Mutating a helical minibinder against a DUF1905 protein

The surface covered by the starting binder lay on a DUF1905 domain-containing protein from Bacteroidota. It comprised several β-strands and their loops, rich in hydrophobic side chains, and a charged patch further along the chain. All structures and outcomes here came from computational prediction, and real binding may differ.

Target sequence: MTHHFKAKIYKIGINWAVDVPASIVQEMIPEKGYIRIKGQINGFEFIQTLVPVKNAPYRLFVNLIMMKGGKTALGETAAFTIAQNHTIVEQIYPMPAILDQELTKHQLHDQFNLLSASRRKDVFKYLSYLKTEETIKKNIDKLMVQLHNKDKNARIP

Starting binder, 83 residues: SKTVFEQFMDLNAELEDALENNPVLKALDAIGNPEYKALLEELRKVFNRVMDPPEAPDETLQGHYDEFKALMEKLEALAKAHQ

Modelled complex:
Amino acid sequence: MTHHFKAKIYKIGINWAVDVPASIVQEMIPEKGYIRIKGQINGFEFIQTLVPVKNAPYRLFVNLIMMKGGKTALGETAAFTIAQNHTIVEQIYPMPAILDQELTKHQLHDQFNLLSASRRKDVFKYLSYLKTEETIKKNIDKLMVQLHNKDKNARIP
Amino acid sequence: SKTVFEQFMDLNAELEDALENNPVLKALDAIGNPEYKALLEELRKVFNRVMDPPEAPDETLQGHYDEFKALMEKLEALAKAHQ
């Protein structure tokens, strides 16, 4: 069941969020209070988890990728389309072929694998959002320098 | 018992309370202190890793929790330095 609503983006702590109407959340089945969803913000696709808030509507966090993709910002009202995500989705961002080639060329696969799974995922995810091979290569070169220096916290951008 | 994800959300709620109620942190925010802004950006990156995807293994989520807590401790130290 796909639900539609509009909501204003507000700041909360370090994050941005919108409130999800109670009438929509009532159509969903929480797991330990949390509700996994998939949807669109102004037509830009995202996946997220709705978070319960004591004595308040469920919160949908809106990150910078979502705001950029939805061409919106803090204080603006955005149009949301959401459905409960019943599938356990392992988000797999595959290693881009050019990154694999550069790691092989520089013999840095072992150093890259010393990064946490989360940091490796962030690298793959960021590269997947870049539009041109030139921009992808530029960021990979930055990563190679950090790996060459044995930085266990290497990252991009 | 609480999952690692639930524990992380409790930790984030503590941060939210601190940012709202600590006058030194509010002053650092108001002046746009660059160390404060950098710490908030790092905290936000960790938060986003947890939320995308939330089905990560508990050992990975524990790593995110520990990183977030360490950054919160740096933020607290920054606030103490500016009292």

Mutations were always made in the binder, and each variant was built on and compared with the baseline, the best design up to that point.

The Phe5Asp, Glu16Gln, Glu55Gln and His64Phe variant was predicted to reduce affinity sharply. In helix 1, Asp5 still met target Tyr34 but offered no aromatic ring, and Gln16 kept target Gly13 while losing Ile12. In helix 4, Phe64 could not make histidine's hydrogen bond to target Ser118. The starting design remained the baseline.

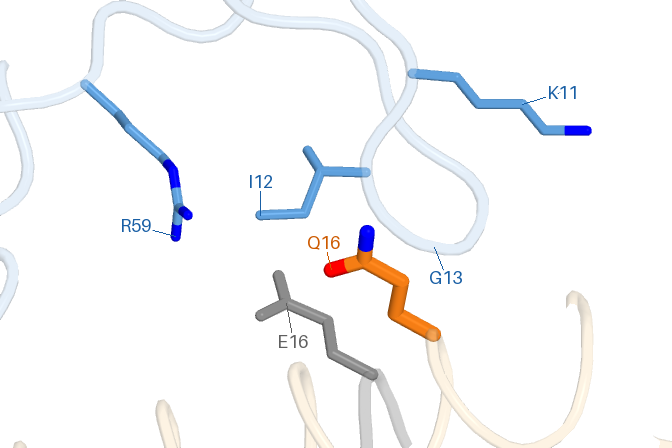
Glu16Gln with target Lys11, Ile12, Gly13 and Arg59, showing the old side chain in gray, the new in orange and target residues in blue. Only one of the repeated predictions is pictured each time, with dashes for its possible hydrogen bonds; the text follows the consensus of the predictions, so the two can differ.

The model suggested that Glu16Asp, Glu55Asp and Glu67Asn left affinity about where it was. The pose shifted, and loop residue Asp55 formed a salt bridge with target Arg36, while Asn67 lost the one to target Arg119. The shorter Asp16 only grazed target Ile12, Gly13 and Ile14. Gains and losses may have cancelled, and the baseline stayed.

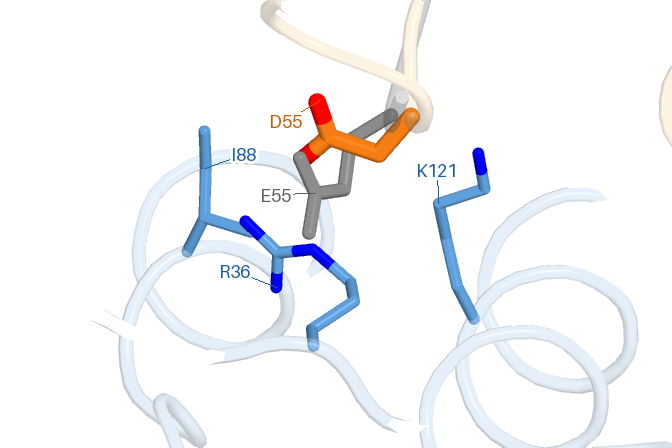
Glu55Asp with target Arg36, Ile88 and Lys121, the old binder laid onto the new pose.

Leu15Trp, Leu43Trp, Phe47Ser and Thr60Ser were expected to weaken binding greatly and were dropped. The model could not place this binder reliably. Leu15 had rested against target Ile14, and Phe47 in helix 3 against target Asn15 and Phe61. Crowding by the tryptophans and loss of the phenyl ring were both plausible causes.

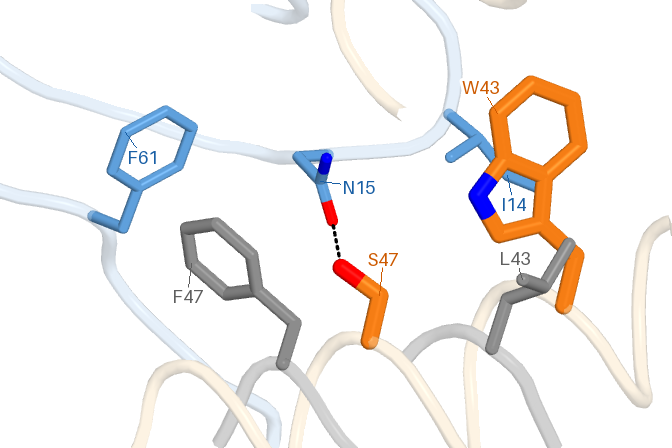
Phe47Ser and Leu43Trp with target Ile14, Asn15 and Phe61.

According to the prediction, the Leu15Asn and Phe47Ile variant bound far worse than the baseline, which was retained. Its placement was again uncertain. Polar asparagine probably suited target Ile14 poorly, and branched isoleucine may not have replaced a flat ring against target Phe61.

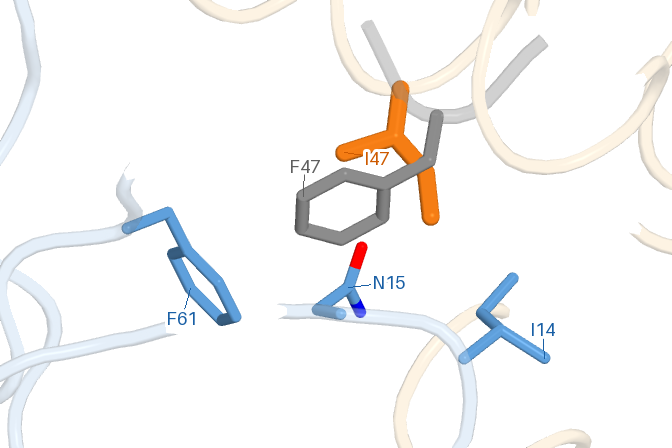
Phe47Ile with target Ile14, Asn15 and Phe61.

Combining Leu43Glu, Asp52Asn, Glu55Asp and Phe68Gly strongly reduced predicted affinity, so the baseline held. In a shifted pose, loop residue Asn52 lost the salt bridge to target Lys125, and Asp55 lay against target Ile92. Gly68 removed a helix 4 contact with target Ile14, while Glu43 put a charge near that same hydrophobic residue.

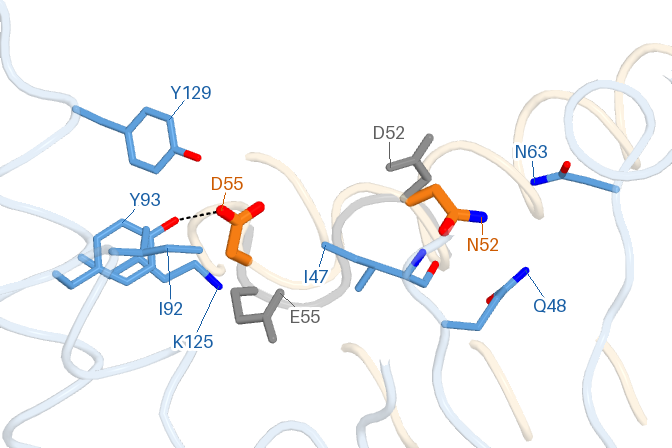
Glu55Asp and Asp52Asn with target Ile47, Gln48, Asn63, Ile92, Lys125 and Tyr129, the old binder laid onto the new pose.

The model put affinity far lower with Glu16Phe, Leu19Trp and Asp52Tyr, and they were discarded. The binder moved, and Tyr52 gave up target Lys121 and Lys125 for Ile47, Gln48 and a hydrogen bond to Asn63. Phe16 kept the old contacts, but Trp19 only brushed target Gly13 and Ile14. The new contacts evidently did not compensate.

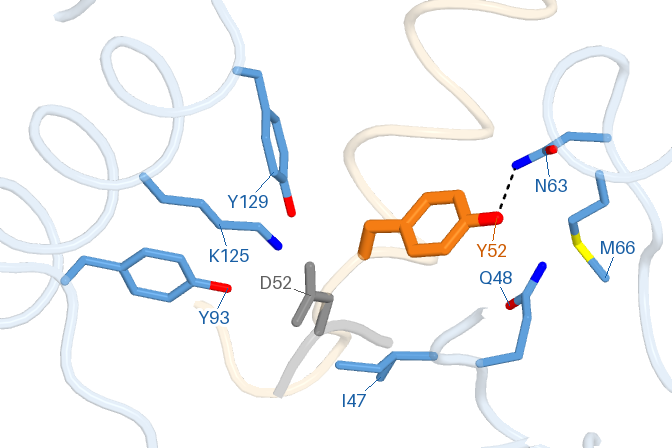
Asp52Tyr with target Ile47, Gln48, Asn63, Lys125 and Tyr129.

Leu43Met and Thr60Ile were expected to improve binding, and this variant became the baseline. Thr60 in helix 4 had made no lasting contact, whereas the more hydrophobic Ile60 lay against target Tyr126 and Tyr129. Met43, like leucine, only skimmed target Ile14. The pose also shifted, bringing binder Leu40 onto target Ile14 and separating binder Lys45 and Arg49 from target arginines, at the cost of binder Glu42's salt bridge. Either the packing or the reduced repulsion could have helped.

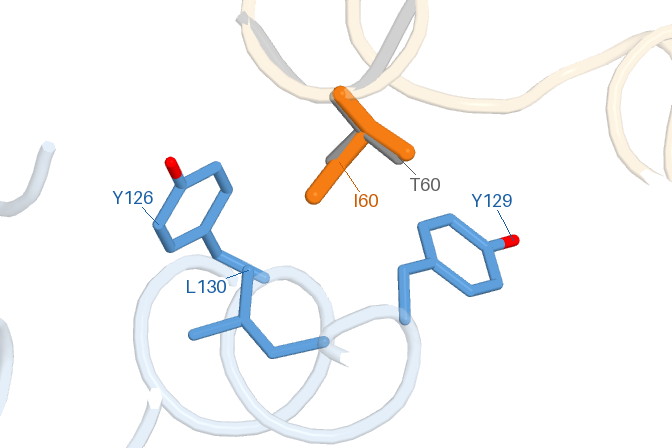
Thr60Ile with target Tyr126, Tyr129 and Leu130, the old binder laid onto the new pose.

By the prediction, the Leu15Tyr, Arg44Leu and Pro53Leu variant bound much worse than the baseline and was set aside. No dependable pose emerged. Arg44 in helix 3 had hydrogen-bonded to the backbone of target Ile14 and lain against Trp16. A leucine side chain could not make that bond, and Tyr15 may have crowded the same loop.

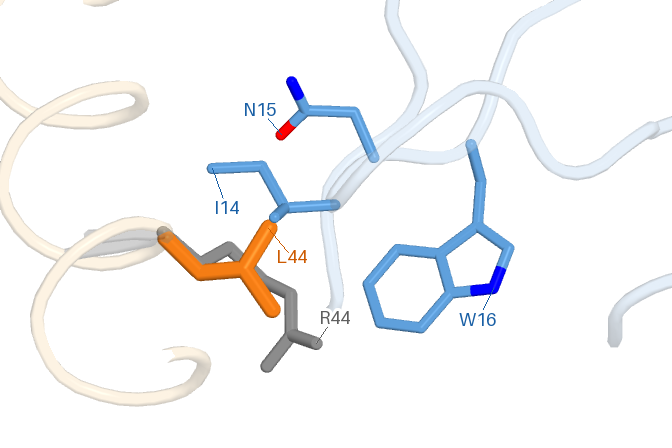
Arg44Leu with target Ile14, Asn15 and Trp16, the variant laid onto the earlier pose.

The Asn12Gln and Ala38Glu variant was affinity-reducing in the model and was not kept. Position 12 in helix 1 touched the target only lightly, near Asn15, before and after, and position 38 in helix 3 made no stable contact. The contacts did not explain the loss.

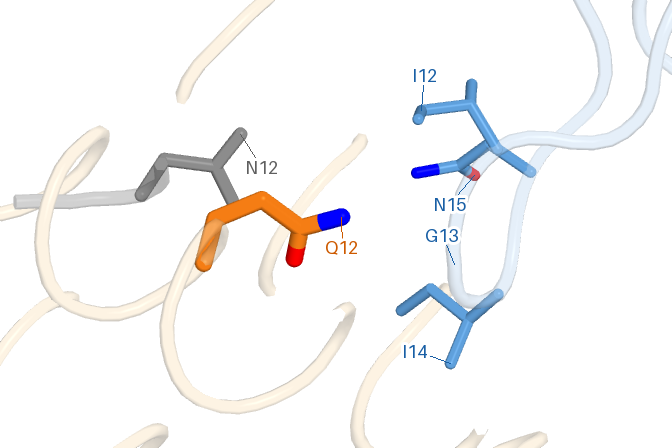
Asn12Gln with target Ile12, Gly13, Ile14 and Asn15.

The model suggested that Ala13Gly, Asp29Glu, Pro53Ala and Glu59Ala raised affinity, and all were carried forward. Asp29 in helix 2 had no lasting contact, but the longer Glu29 reached target Lys11 to form a salt bridge. Ala59 retained the contacts with target Tyr126 and Pro157, and binder Phe5 gained target Gly33 and Val51. No single mutation could be credited.

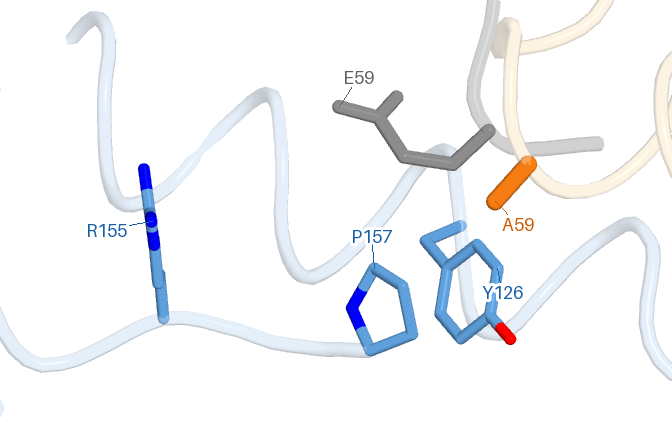
Glu59Ala with target Tyr126, Arg155 and Pro157.

Thr3Ser, Asn48Gln and Ile60Thr were expected to strengthen binding, and they entered the baseline. Binder Asn48 in helix 3 had hardly reached target Asn63, whereas the longer glutamine hydrogen-bonded to both target Gln48 and Asn63. Binder Leu19 also gained target Ile14. Ser3 lost target Lys32 and the restored Thr60 lost both tyrosines, so those contacts appeared dispensable here.

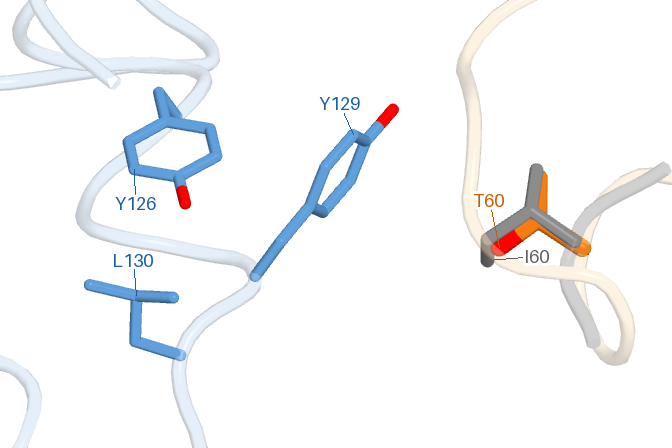
Ile60Thr with target Tyr126, Tyr129 and Leu130.

According to the prediction, the Asn12Thr, Phe47Asp, Pro54Glu and Glu55Ile variant bound far worse than the baseline and was rejected. Its position on the target was unresolved. In the baseline, loop residue Pro54 sat against target Tyr34 and Arg36, while Glu55 paired with Arg36 and lay along target Ile88 and Ile92. Ile55 could not form that salt bridge, and Asp47 put a charge where a ring had met target Phe61.

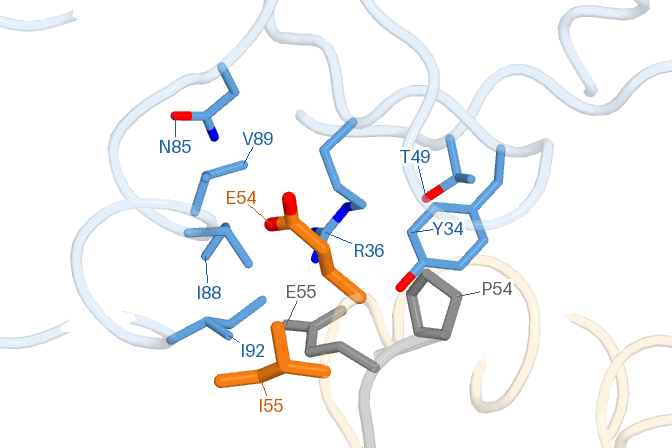
Glu55Ile and Pro54Glu with target Tyr34, Arg36, Thr49, Ile88 and Ile92, the variant laid onto the earlier pose.

The Glu16Arg and Pro54Gln variant brought a large predicted loss of affinity, leaving the baseline in place. Arg16 still met target Ile12 and Gly13, but its positive charge lay near target Arg59, a likely repulsion. Gln54 left target Tyr34 and Arg36 to hydrogen-bond with Thr49, and binder Met51 and Asp52 lost their backbone hydrogen bonds to the target, perhaps because proline had shaped the loop.

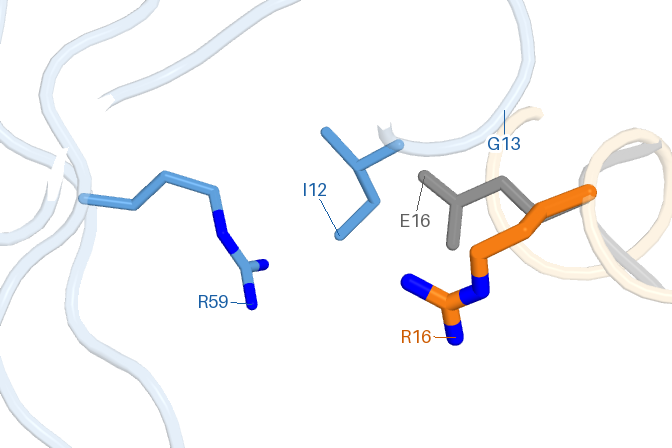
Glu16Arg with target Ile12, Gly13 and Arg59, the old binder laid onto the new pose.

The model left affinity much lower after Glu16Ser and Glu55Ser, and neither was adopted. Ser16 only grazed target Ile12 and Gly13, and Ser55 lost target Arg36, Ile88 and Ile92. Serine apparently lacked the reach and charge that suited one or both sites.

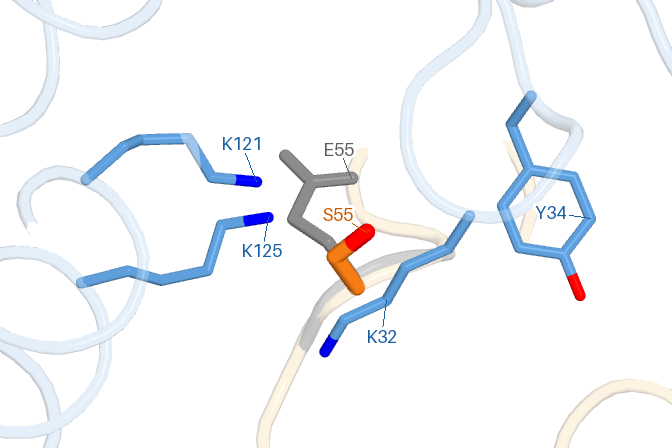
Glu55Ser with target Lys32, Tyr34, Lys121 and Lys125, the old binder laid onto the new pose.

Leu15Met, Glu16Arg, Arg44His and Glu55Gln were expected to weaken binding severely, so the baseline stood. Met15 and His44 preserved their predecessors' contacts, including the hydrogen bond to target Ile14. Arg16 lost target Ile12, and neutral Gln55 left target Arg36 for Glu31, Lys32 and Tyr34. Removal of the acids seemed the likelier cause.

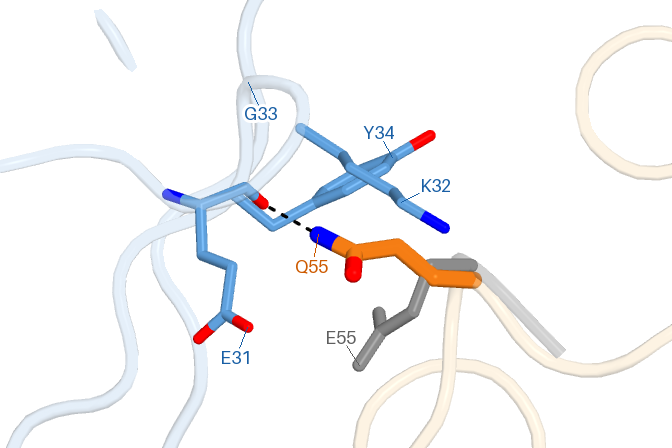
Glu55Gln with target Glu31, Lys32, Gly33 and Tyr34, the old binder laid onto the new pose.

The Met51Gln and Asp52Asn variant was predicted to bind far worse than the baseline and went no further. Met51, at the end of helix 3, had touched target Val51 and made a backbone hydrogen bond to target Thr49, and Asp52 had made one to target Arg36. All were lost, although Gln51 met target Phe61. Side chains may thus have determined how this backbone seated on the strands.

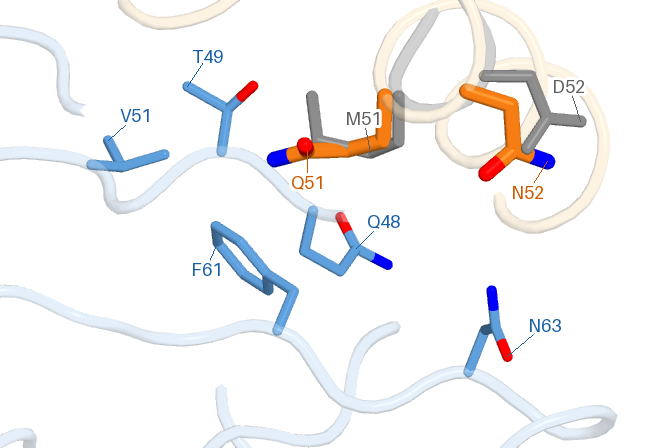
Met51Gln and Asp52Asn with target Gln48, Thr49, Val51, Phe61 and Asn63, the old binder laid onto the new pose.

Met43Asp with Asp52Glu was strongly affinity-reducing in the model, and the baseline was unchanged. Glu52 kept the charge but lost its hold on target Arg36, suggesting that charge alone was insufficient. Asp43 still only skimmed target Ile14, though an acid there may have disturbed the binder's own packing.

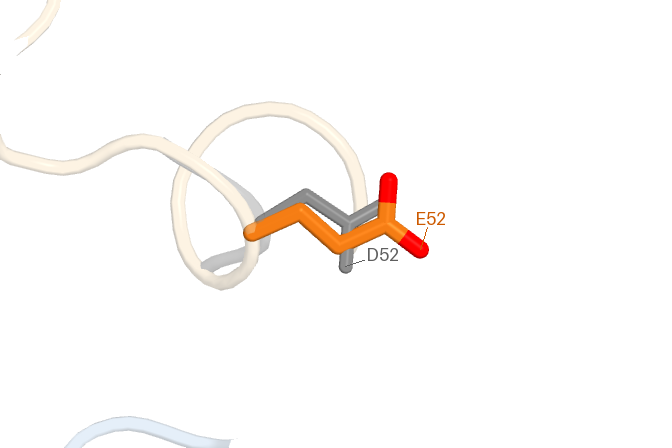
Asp52Glu, with the old binder laid onto the new pose and no target residue close enough to be drawn.

The model suggested that Phe47Leu, Pro54Ile and Glu55Arg left affinity far lower, and they were not retained. In a shifted pose, Leu47 met target Ile14 instead of Asn15 and Phe61, and binder Met9 also lost Phe61. Ile54 kept proline's contacts, while Arg55 paired with target Glu31 instead of Arg36. The new salt bridge evidently did not offset the losses.

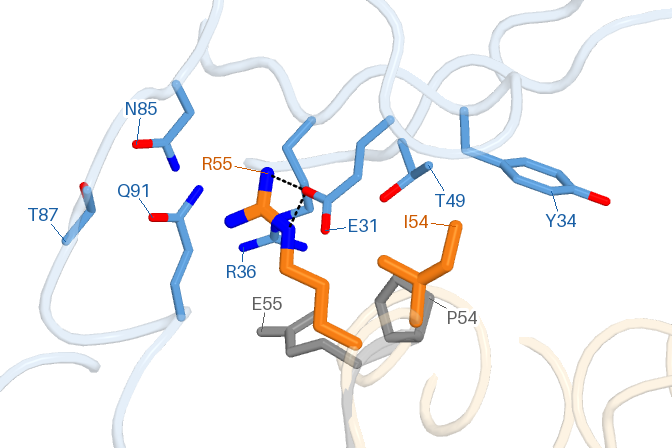
Glu55Arg and Pro54Ile with target Glu31, Tyr34, Arg36 and Gln91, the old binder laid onto the new pose.

Met9Phe, Arg44Leu, Gln48Arg and Met51Thr were expected to weaken binding and were left out. Phe9 in helix 1 kept target Val51 and Phe61. Leu44 lost the hydrogen bond to target Ile14 and the contact with Trp16, and Arg48 lost the hydrogen bonds to target Gln48 and Asn63. Thr51 kept its backbone bond but no longer reached target Val51. Any of these losses could have contributed.

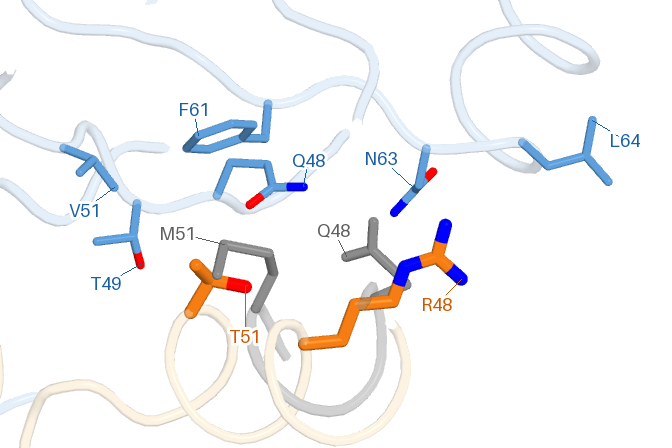
Met51Thr and Gln48Arg with target Gln48, Thr49, Val51, Phe61, Asn63 and Leu64.

The best design overall carried Thr3Ser, Ala13Gly, Asp29Glu, Leu43Met, Asn48Gln, Pro53Ala and Glu59Ala. It was predicted to bind far better than the start, with a confidently modelled interface.

Final binder: SKSVFEQFMDLNGELEDALENNPVLKALEAIGNPEYKALLEEMRKVFQRVMDAPEAPDATLQGHYDEFKALMEKLEALAKAHQ

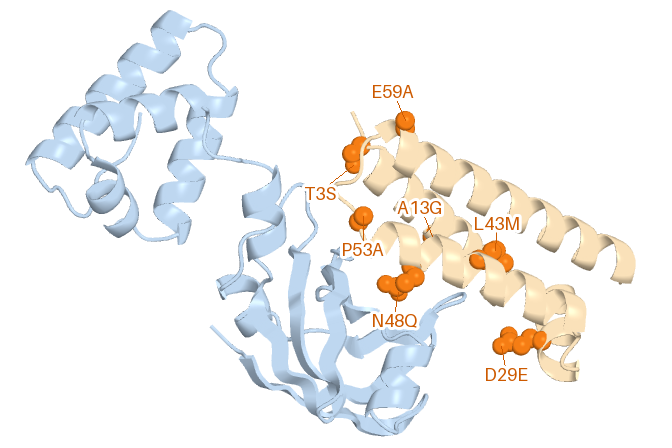
The final complex, with the target pale blue, the binder pale orange and side chains that differ from the start as orange spheres.

The predictions favored hydrophobic cover for target Ile14, supplied by binder Leu15, Leu19, Leu40 and Phe68, with Arg44 hydrogen-bonding to its backbone. On the strands, they favored binder Phe47 and Met9 against target Phe61, Met9 and Met51 against target Val51, and a glutamine at 48 long enough to reach target Gln48 and Asn63. Around target Tyr34 and Arg36, they favored binder Phe5, Asp52, Pro54 and an acid at 55. An acid also appeared to suit binder position 16, near target Arg59. The early salt bridges to the charged patch, and the later one to target Lys11, were absent from the final interface.

Because mutations always came in groups, these preferences were inferences. The predictions argued against replacing Phe47 or Asp52, removing the negative charge at 16 or 55, and placing bulky aromatics or acids beside target Ile14.